Editing a minibinder against a Clostridium senegalense DUF1499 protein

The target was a DUF1499 domain-containing protein from Clostridium senegalense, or possibly one domain of it. Its site combined a helix face, a neighbouring strand and adjoining loops.

Target sequence: MKKRNLILLGLGVASVSTIISRNIVKPKNLGVVKGRLHEIPNRPSAVSTETIYHNKRVETLPFKGDLEESKEKIVKVLNCIGGILVLRVEYDYIYAVSTTPLLRYHDDIEFYFDEKLQCIHYRSCARVPYYDFGTNKNRYLKIRDYYFHLV

Starting binder sequence: MIFYIYLQEGNFLVLFKIKAKSPSEKEVEKALKEAQKKFKKEYGIKAKKAFWYNKNGDVRDYYRELQ

Computed backbone of the complex, before any changes:
């Protein structure tokens, strides 16, 4: 086996190790700061209700009743969709993770319940920068559809 | 006052609103036991995780693994 093939194999192993590590480690830029979710990275695999990246912007959702009623309805939507694990529930914030089948990629999903504006802000982003074939946007659309029609 | 207790098993998360006299640890333990009892009655299994808070707006993340 030539030295070039050993070098290419080593680069392949290092690349896979980096992808695995990035997928496992929870991002630090999660949560609500000064009444806003963090900005998303400029990637195809990210969507947000508030972002400078117009092509990744999605609409906020209205409250259905008060803040607590809206949170309960979002939780019911997540239960119906499946494959989404809630990791944190606060008064005005929900953090969840979706895991893709087979490759087990993690998408971080955040809901901020804005009592002042009576709306729900949404942010989701894949941990690993890959082309997700619209998975993050399609999940938002499915959440929106269920929220409007099922709860 | 009302405790908002979200009980979780796997990916299922369910809210229970439990009346309490105070935010004391004794009242929290009582409320968690009541919520777990309702969860088991409704779903036939025990929840393994709980997130809870009160509605006063000074919310803190309270997370607990349940027996």
């Amino acid at each position: 086996m030539k030295k070039r093939n050993l070098i290419l194999l080593g680069l392949g192993v290092a690349s896979v190790s980096t992808i695995i590590s990035r997928n496992i480690v929870k991002p630090k830029n999660l949560g609500v700061v000064k009444g806003r979710l963090h900005e998303i990275p400029n990637r195809p695999s990210a969507v947000s209700t508030e972002t400078i990246y117009h092509n990744k912007r999605v609409e906020t959702l209205p409250f259905k009743g008060d803040l607590e009623e809206s949170k309960e309805k979002i939780v019911k939507v997540l239960n119906c969709i499946g494959g989404i694990l809630v990791l944190r529930v606060e008064y005005d914030y929900i953090y969840a993770v979706s895991t893709t089948p087979l490759l087990r990629y993690h998408d971080d999903i955040e809901f901020y319940f804005d009592e002042k504006l009576q709306c729900i802000h949404y942010r989701s982003c894949a941990r690993v920068p890959y082309y997700d074939f619209g998975t993050n946007k399609n999940r938002y659309l499915k959440i929106r559809d269920y929220y409007f029609h099922l709860v | 006052m009302i405790f908002y207790i979200y009980l979780q098993e796997g990916n299922f998360l369910v809210l229970f609103k439990i009346k309490a006299k105070s935010p004391s640890e004794k009242e929290v333990e009582k409320a968690l036991k009541e919520a777990q009892k309702k969860f088991k009655k409704e779903y036939g299994i025990k929840a393994k995780k709980a997130f809870w808070y009160n509605k006063n707006g000074d919310v803190r993340d309270y997370y607990r693994e349940l027996q």

The target's helix presented Glu68, Lys71, Glu72, Val75 and Asn79, and its strand ran from Leu85 to Glu90, flanked by Ile84 and Tyr91. The binder had 67 residues, so all higher numbers belong to the target. All structures and binding changes here were predicted by computation, not observed experimentally.

1. N11V+Y53D changed the binder's loop residue Asn11, which lay against Ile84 and Leu85, and its strand residue Tyr53, which hydrogen-bonded to Glu68 and Lys71 and touched Glu90 and Tyr91. According to the structural model, binding decreased sharply, with no reliable pose. Replacing a ring with a carboxylate near two target glutamates was plausibly costly, although Val11 may have contributed.

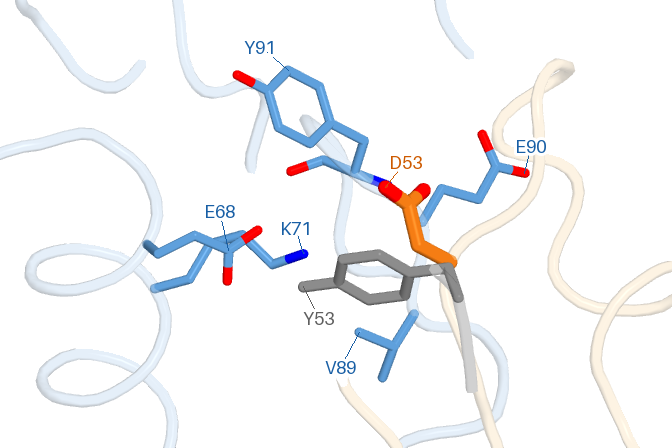
Y53D overlaid on the earlier pose near Glu68, Lys71, Glu90 and Tyr91, with the old side chain gray, the new one orange and target residues blue. Each close-up shows one of several predicted models, with close polar atoms joined by dashes; some don't hold up in repeat predictions, and the text doesn't count them.

2. F51R+D61N replaced the binder's Phe51, which rested on the target strand from Leu87 to Val89, and Asp61, a loop residue without steady target contact. Our model estimated that the pair boosted binding, and it became the running best. Arg51 kept that packing and hydrogen-bonded to the Leu87 backbone, while Asn61 met Glu90 and bonded to the Tyr91 backbone. Either bond could have helped, as could removing a negative charge near Glu90.

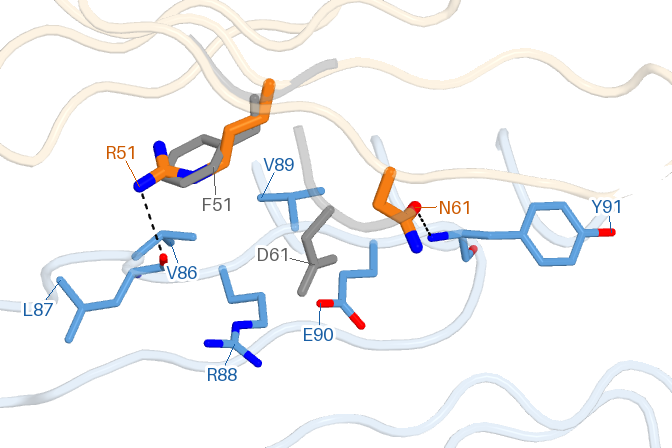
F51R and D61N beside target residues Val86 to Tyr91.

3. F12N+N61Y altered the binder's Phe12, which leaned on Asn79, and Asn61, which contacted Glu90 and Tyr91. With these edits, the binder was predicted to bind much worse. Tyr61 kept the backbone bond and added packing against Tyr91, but Asn12 only grazed Asn79. That suggested the missing phenyl ring mattered, without clearing Tyr61.

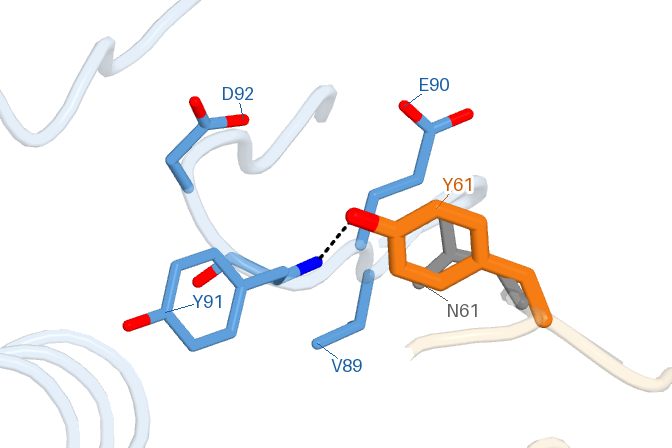
N61Y with target Val89, Glu90, Tyr91 and Asp92.

4. D58N+Y63F changed the binder's loop residue Asp58 and fourth-strand residue Tyr63, neither in steady contact with the target. In the prediction, this design bound about as strongly as the running best, and it was not kept. The new side chains also stayed off the target, consistent with conservative changes outside the interface.

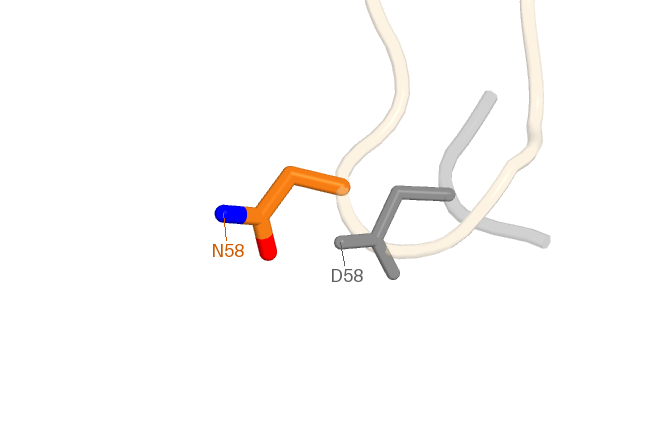
D58N, with the old binder overlaid on the new pose and no target residue near enough to draw.

5. N11M+L13A replaced the binder's Asn11, beside Ile84 and Leu85, and Leu13, which covered Val75 and Val86 while its backbone bonded to Asn79. According to the model, binding fell steeply. The binder adopted a different pose, with the Met11 backbone bonding to Asn79 and Ala13 touching Lys76 and Asn79. Alanine was perhaps too small to hold the valine patch, though the original loop contacts had gone too.

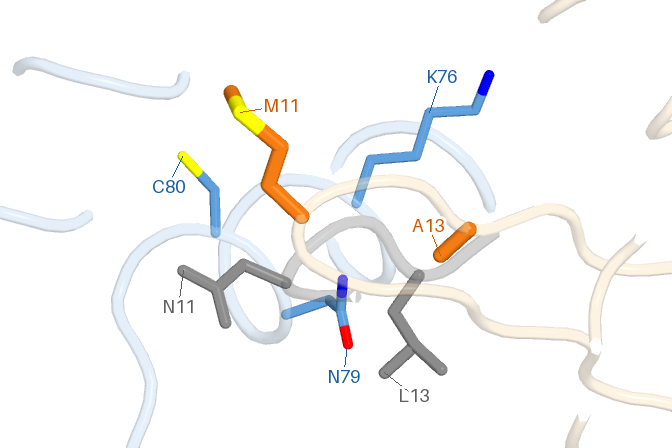
L13A and N11M near target Lys76, Asn79 and Cys80, with the old binder overlaid on the new pose.

6. L13Q+V59I changed the binder's Leu13, on Val75 and Val86, and loop residue Val59, against Tyr91. Our model estimated greatly diminished binding and could not place the binder with confidence. A polar amide between hydrophobic valines seemed a likelier culprit than isoleucine's extra carbon, but the edits were not separated.

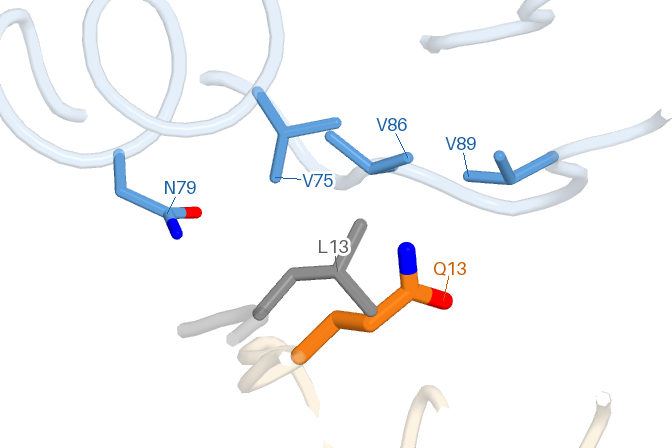
L13Q among target Val75, Asn79, Val86 and Val89.

7. L13F+R51E altered the binder's Leu13, over the same valines, and Arg51, which lay along Leu87 to Val89 and bonded to the Leu87 backbone. This binder was expected to bind far worse, and no dependable pose emerged. Phenylalanine may have been too bulky, while glutamate's side chain could not donate a hydrogen bond as arginine's could.

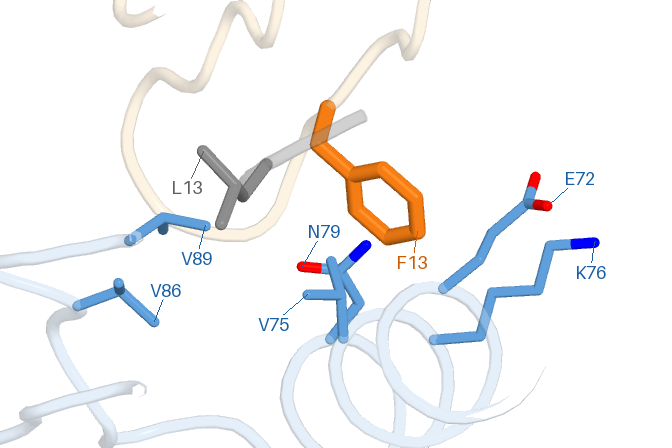
L13F overlaid on the earlier pose, near target Val75, Asn79, Val86 and Val89.

8. F12M+R51G replaced the binder's Phe12, against Asn79, and Arg51, along the target strand. Predicted binding was far weaker than for the running best, with the docking uncertain. Glycine offered no side chain for packing and tends to destabilize strands, and methionine lacked phenylalanine's flat face. Either could have accounted for the loss.

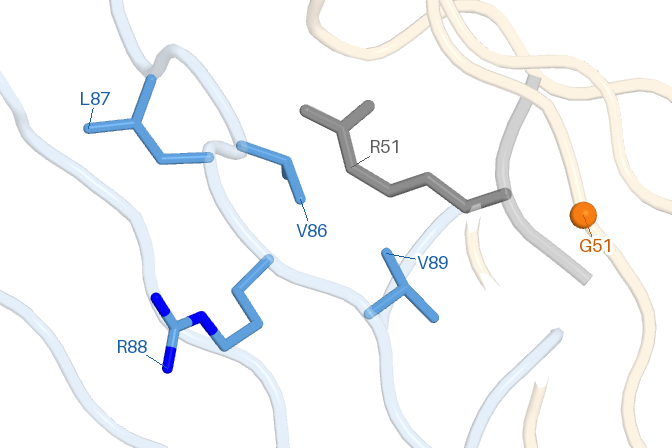
R51G overlaid on the earlier pose, beside target Val86 to Val89.

9. N11E+L15A changed the binder's Asn11, at Ile84 and Leu85, and strand residue Leu15, which touched Glu72. According to the model, binding dropped heavily and no clear pose remained. A charge beside hydrophobic residues may have been unfavorable, and alanine probably could not reach as far toward the target helix.

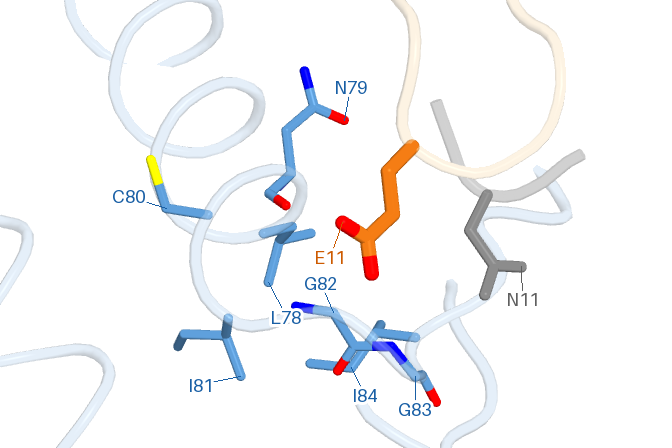
N11E overlaid on the earlier pose, near target Asn79, Gly83 and Ile84.

10. R51H+Y63F altered the binder's Arg51, bonded to the Leu87 backbone and resting on Leu87 to Val89, and Tyr63, which had no steady target contact. Our model estimated improved binding, making this the running best. His51 lay against Arg88 and Val89 and bonded to the Val89 backbone, Phe63 stayed off the target, and Leu13 lost contact with Val75. Histidine plausibly combined ring packing with hydrogen bonding while reducing positive charge near Arg88, although it was never tested alone.

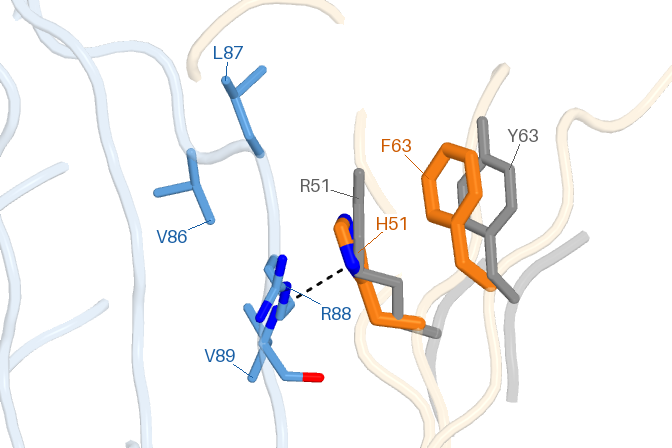
R51H and Y63F, with target Val86 to Val89.

11. E9S+V59T replaced the binder's Glu9, which had no steady target partner, and Val59, which touched Tyr91. The binder was predicted to bind about equally well, and the edits were not carried forward. Neither new residue contacted the target steadily, while Leu13 regained Val75. The Val59 contact was apparently minor, or its loss was offset.

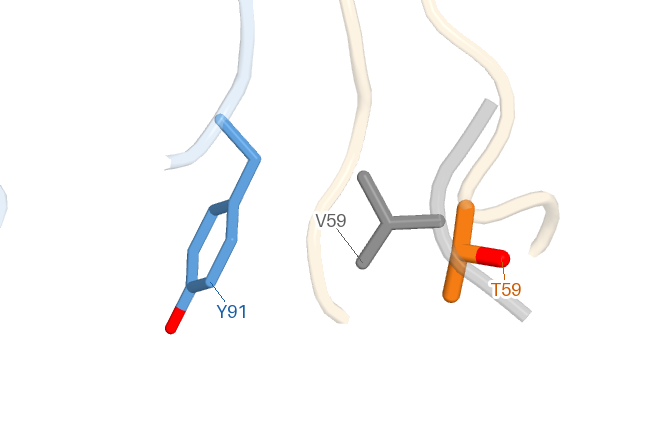
V59T beside target Tyr91.

12. H51F+Y53K changed the binder's His51, on Arg88 and Val89, and Tyr53, which bonded to Glu68 and Lys71 and touched Glu90 and Tyr91. Computed binding was much weaker than for the running best, without a trustworthy pose. The starting design had docked with Phe51, so suspicion fell mainly on Lys53, which lacked a ring and brought positive charge near Lys71. However, histidine's hydrogen bond was also removed.

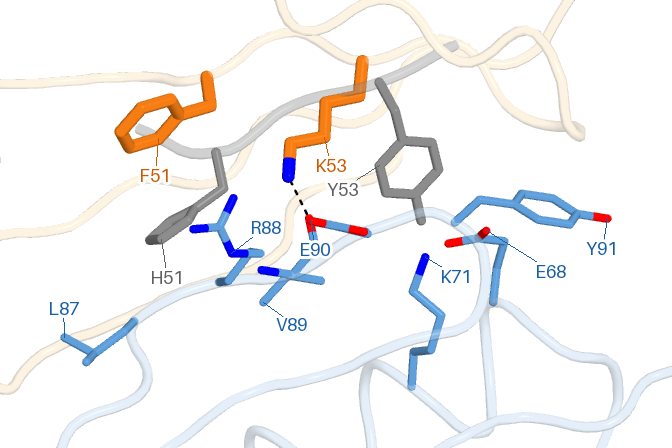
Y53K and H51F with target Glu68, Lys71 and Leu87 to Tyr91.

13. K21E+D58N altered the binder's loop residues Lys21 and Asp58, neither steadily touching the target. According to the model, binding decreased greatly. The new residues made no steady contact either, but Tyr6 lost Lys71 and Leu15 lost Glu72, while Leu13 regained Val75. These shifts did not readily explain so large a drop. D58N had appeared harmless in design 4, hinting at an indirect effect of the charge reversal at 21.

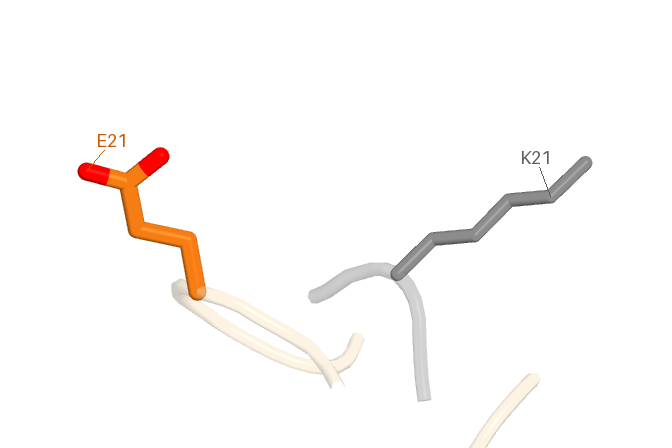
K21E, with the old binder overlaid on the new pose and no target residue within drawing range.

14. Y4V+L13N replaced the binder's Tyr4, against Glu68, and Leu13, which touched Val86 and bonded through its backbone to Asn79. Our model estimated severely diminished binding and left the placement unresolved. Valine probably fell short of Glu68, and asparagine, like glutamine earlier, would have put a polar group on a hydrophobic patch.

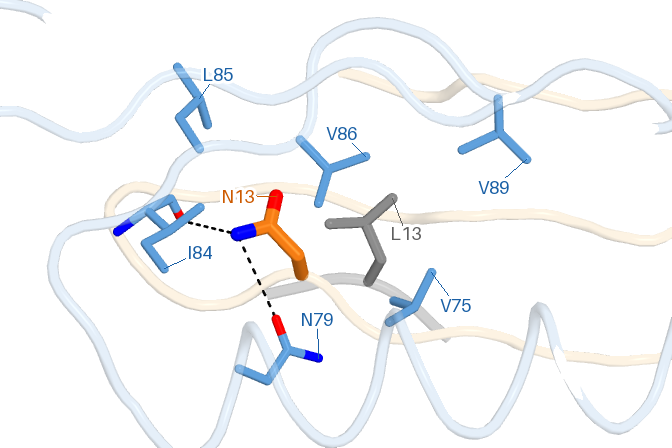
L13N near target Val75, Asn79, Val86 and Val89.

15. Y6D+F12L changed the binder's Tyr6, which bonded to Glu68 and lay against Lys71, Val75 and Val89, and Phe12, at Asn79. The resulting binder was predicted to bind much worse, with no convincing pose. Aspartate likely lost the packing between the target's helix and strand and repelled Glu68. Losing the ring at 12 may have added to this.

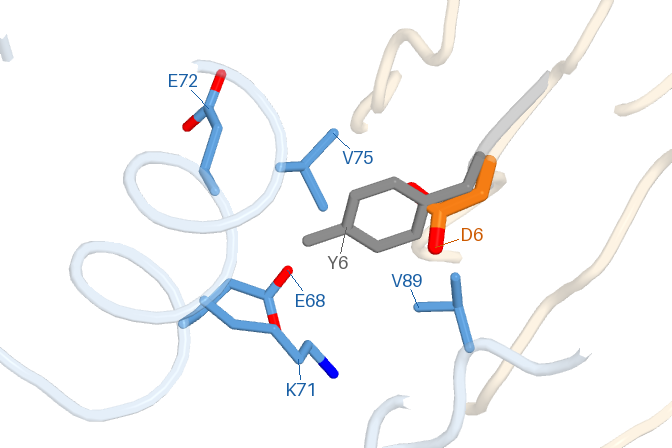
Y6D overlaid on the earlier pose, among target Glu68, Lys71, Val75 and Val89.

16. N11I+K55D altered the binder's Asn11, next to Ile84 and Leu85, and loop residue Lys55, which rested on and hydrogen-bonded to Tyr91. This design was computed to bind far more weakly than the running best and could not be docked reliably. Branched isoleucine may have strained a loop suited to asparagine, while aspartate lacked lysine's reach and charge.

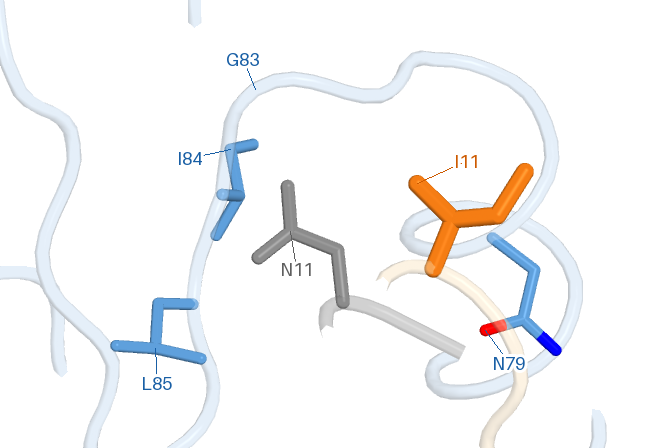
N11I overlaid on the earlier pose, beside target Asn79, Gly83, Ile84 and Leu85.

17. N11L+L15K replaced the binder's Asn11, against Ile84 and Leu85, and Leu15, against Glu72. According to the model, binding fell sharply, leaving no credible pose. Lysine might have paired with Glu72, but no benefit was apparent. Polar, charged and hydrophobic replacements would each differ from asparagine in backbone preference, so the loop's shape may have suffered here too.

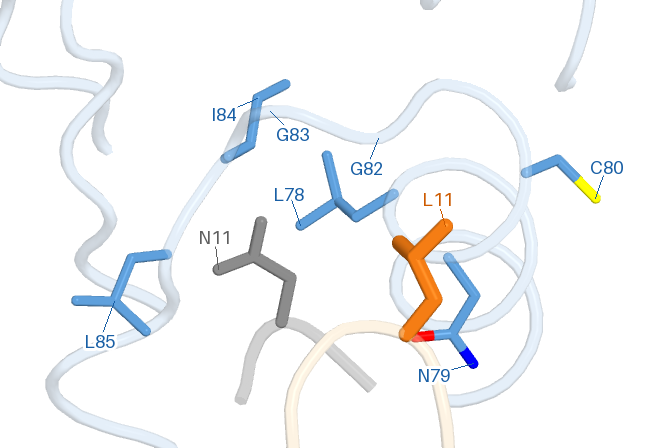
N11L overlaid on the earlier pose, near target Asn79, Gly83, Ile84 and Leu85.

Design 10 was the overall best, differing from the start by F51H+D61N+Y63F. It had a confidently modelled interface and was predicted to bind far better than the starting binder.

Final binder sequence: MIFYIYLQEGNFLVLFKIKAKSPSEKEVEKALKEAQKKFKKEYGIKAKKAHWYNKNGDVRNYFRELQ

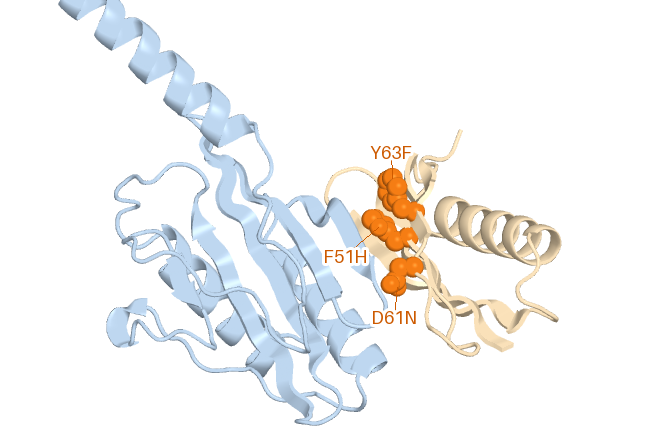
The final complex, with the target pale blue, the binder pale orange and side chains that differ from the start as orange spheres.

For this target, the predictions favored a binder that packed against both helix and strand while hydrogen-bonding to the exposed backbone. Binder position 51 did best with a compact, hydrogen-bonding ring, histidine, at Val89. Neutral Asn61 reached the Tyr91 backbone, and the unedited Gln8 bonded to that of Val86. Tyrosines at binder positions 4, 6 and 53 gathered around Glu68, with the latter two supplying both ring packing and hydrogen bonds. The model also favored keeping the binder's Asn11 in its loop, aromatic Phe12 at Asn79, medium-sized hydrophobic Leu13 at Val86, Leu15 at Glu72 and long, basic Lys55 at Tyr91.

The predictions argued against acidic residues at binder positions 6, 11, 51, 53 and 55, against smaller, bulkier or polar replacements for Leu13, and against trading away the aromatic rings at 4, 6, 12 and 53. Positions 9, 59 and 63 appeared tolerant of mild changes, but the design containing K21E showed that lying outside the interface was no guarantee of safety. Because every design changed two residues, these preferences remained inferences about the individual positions.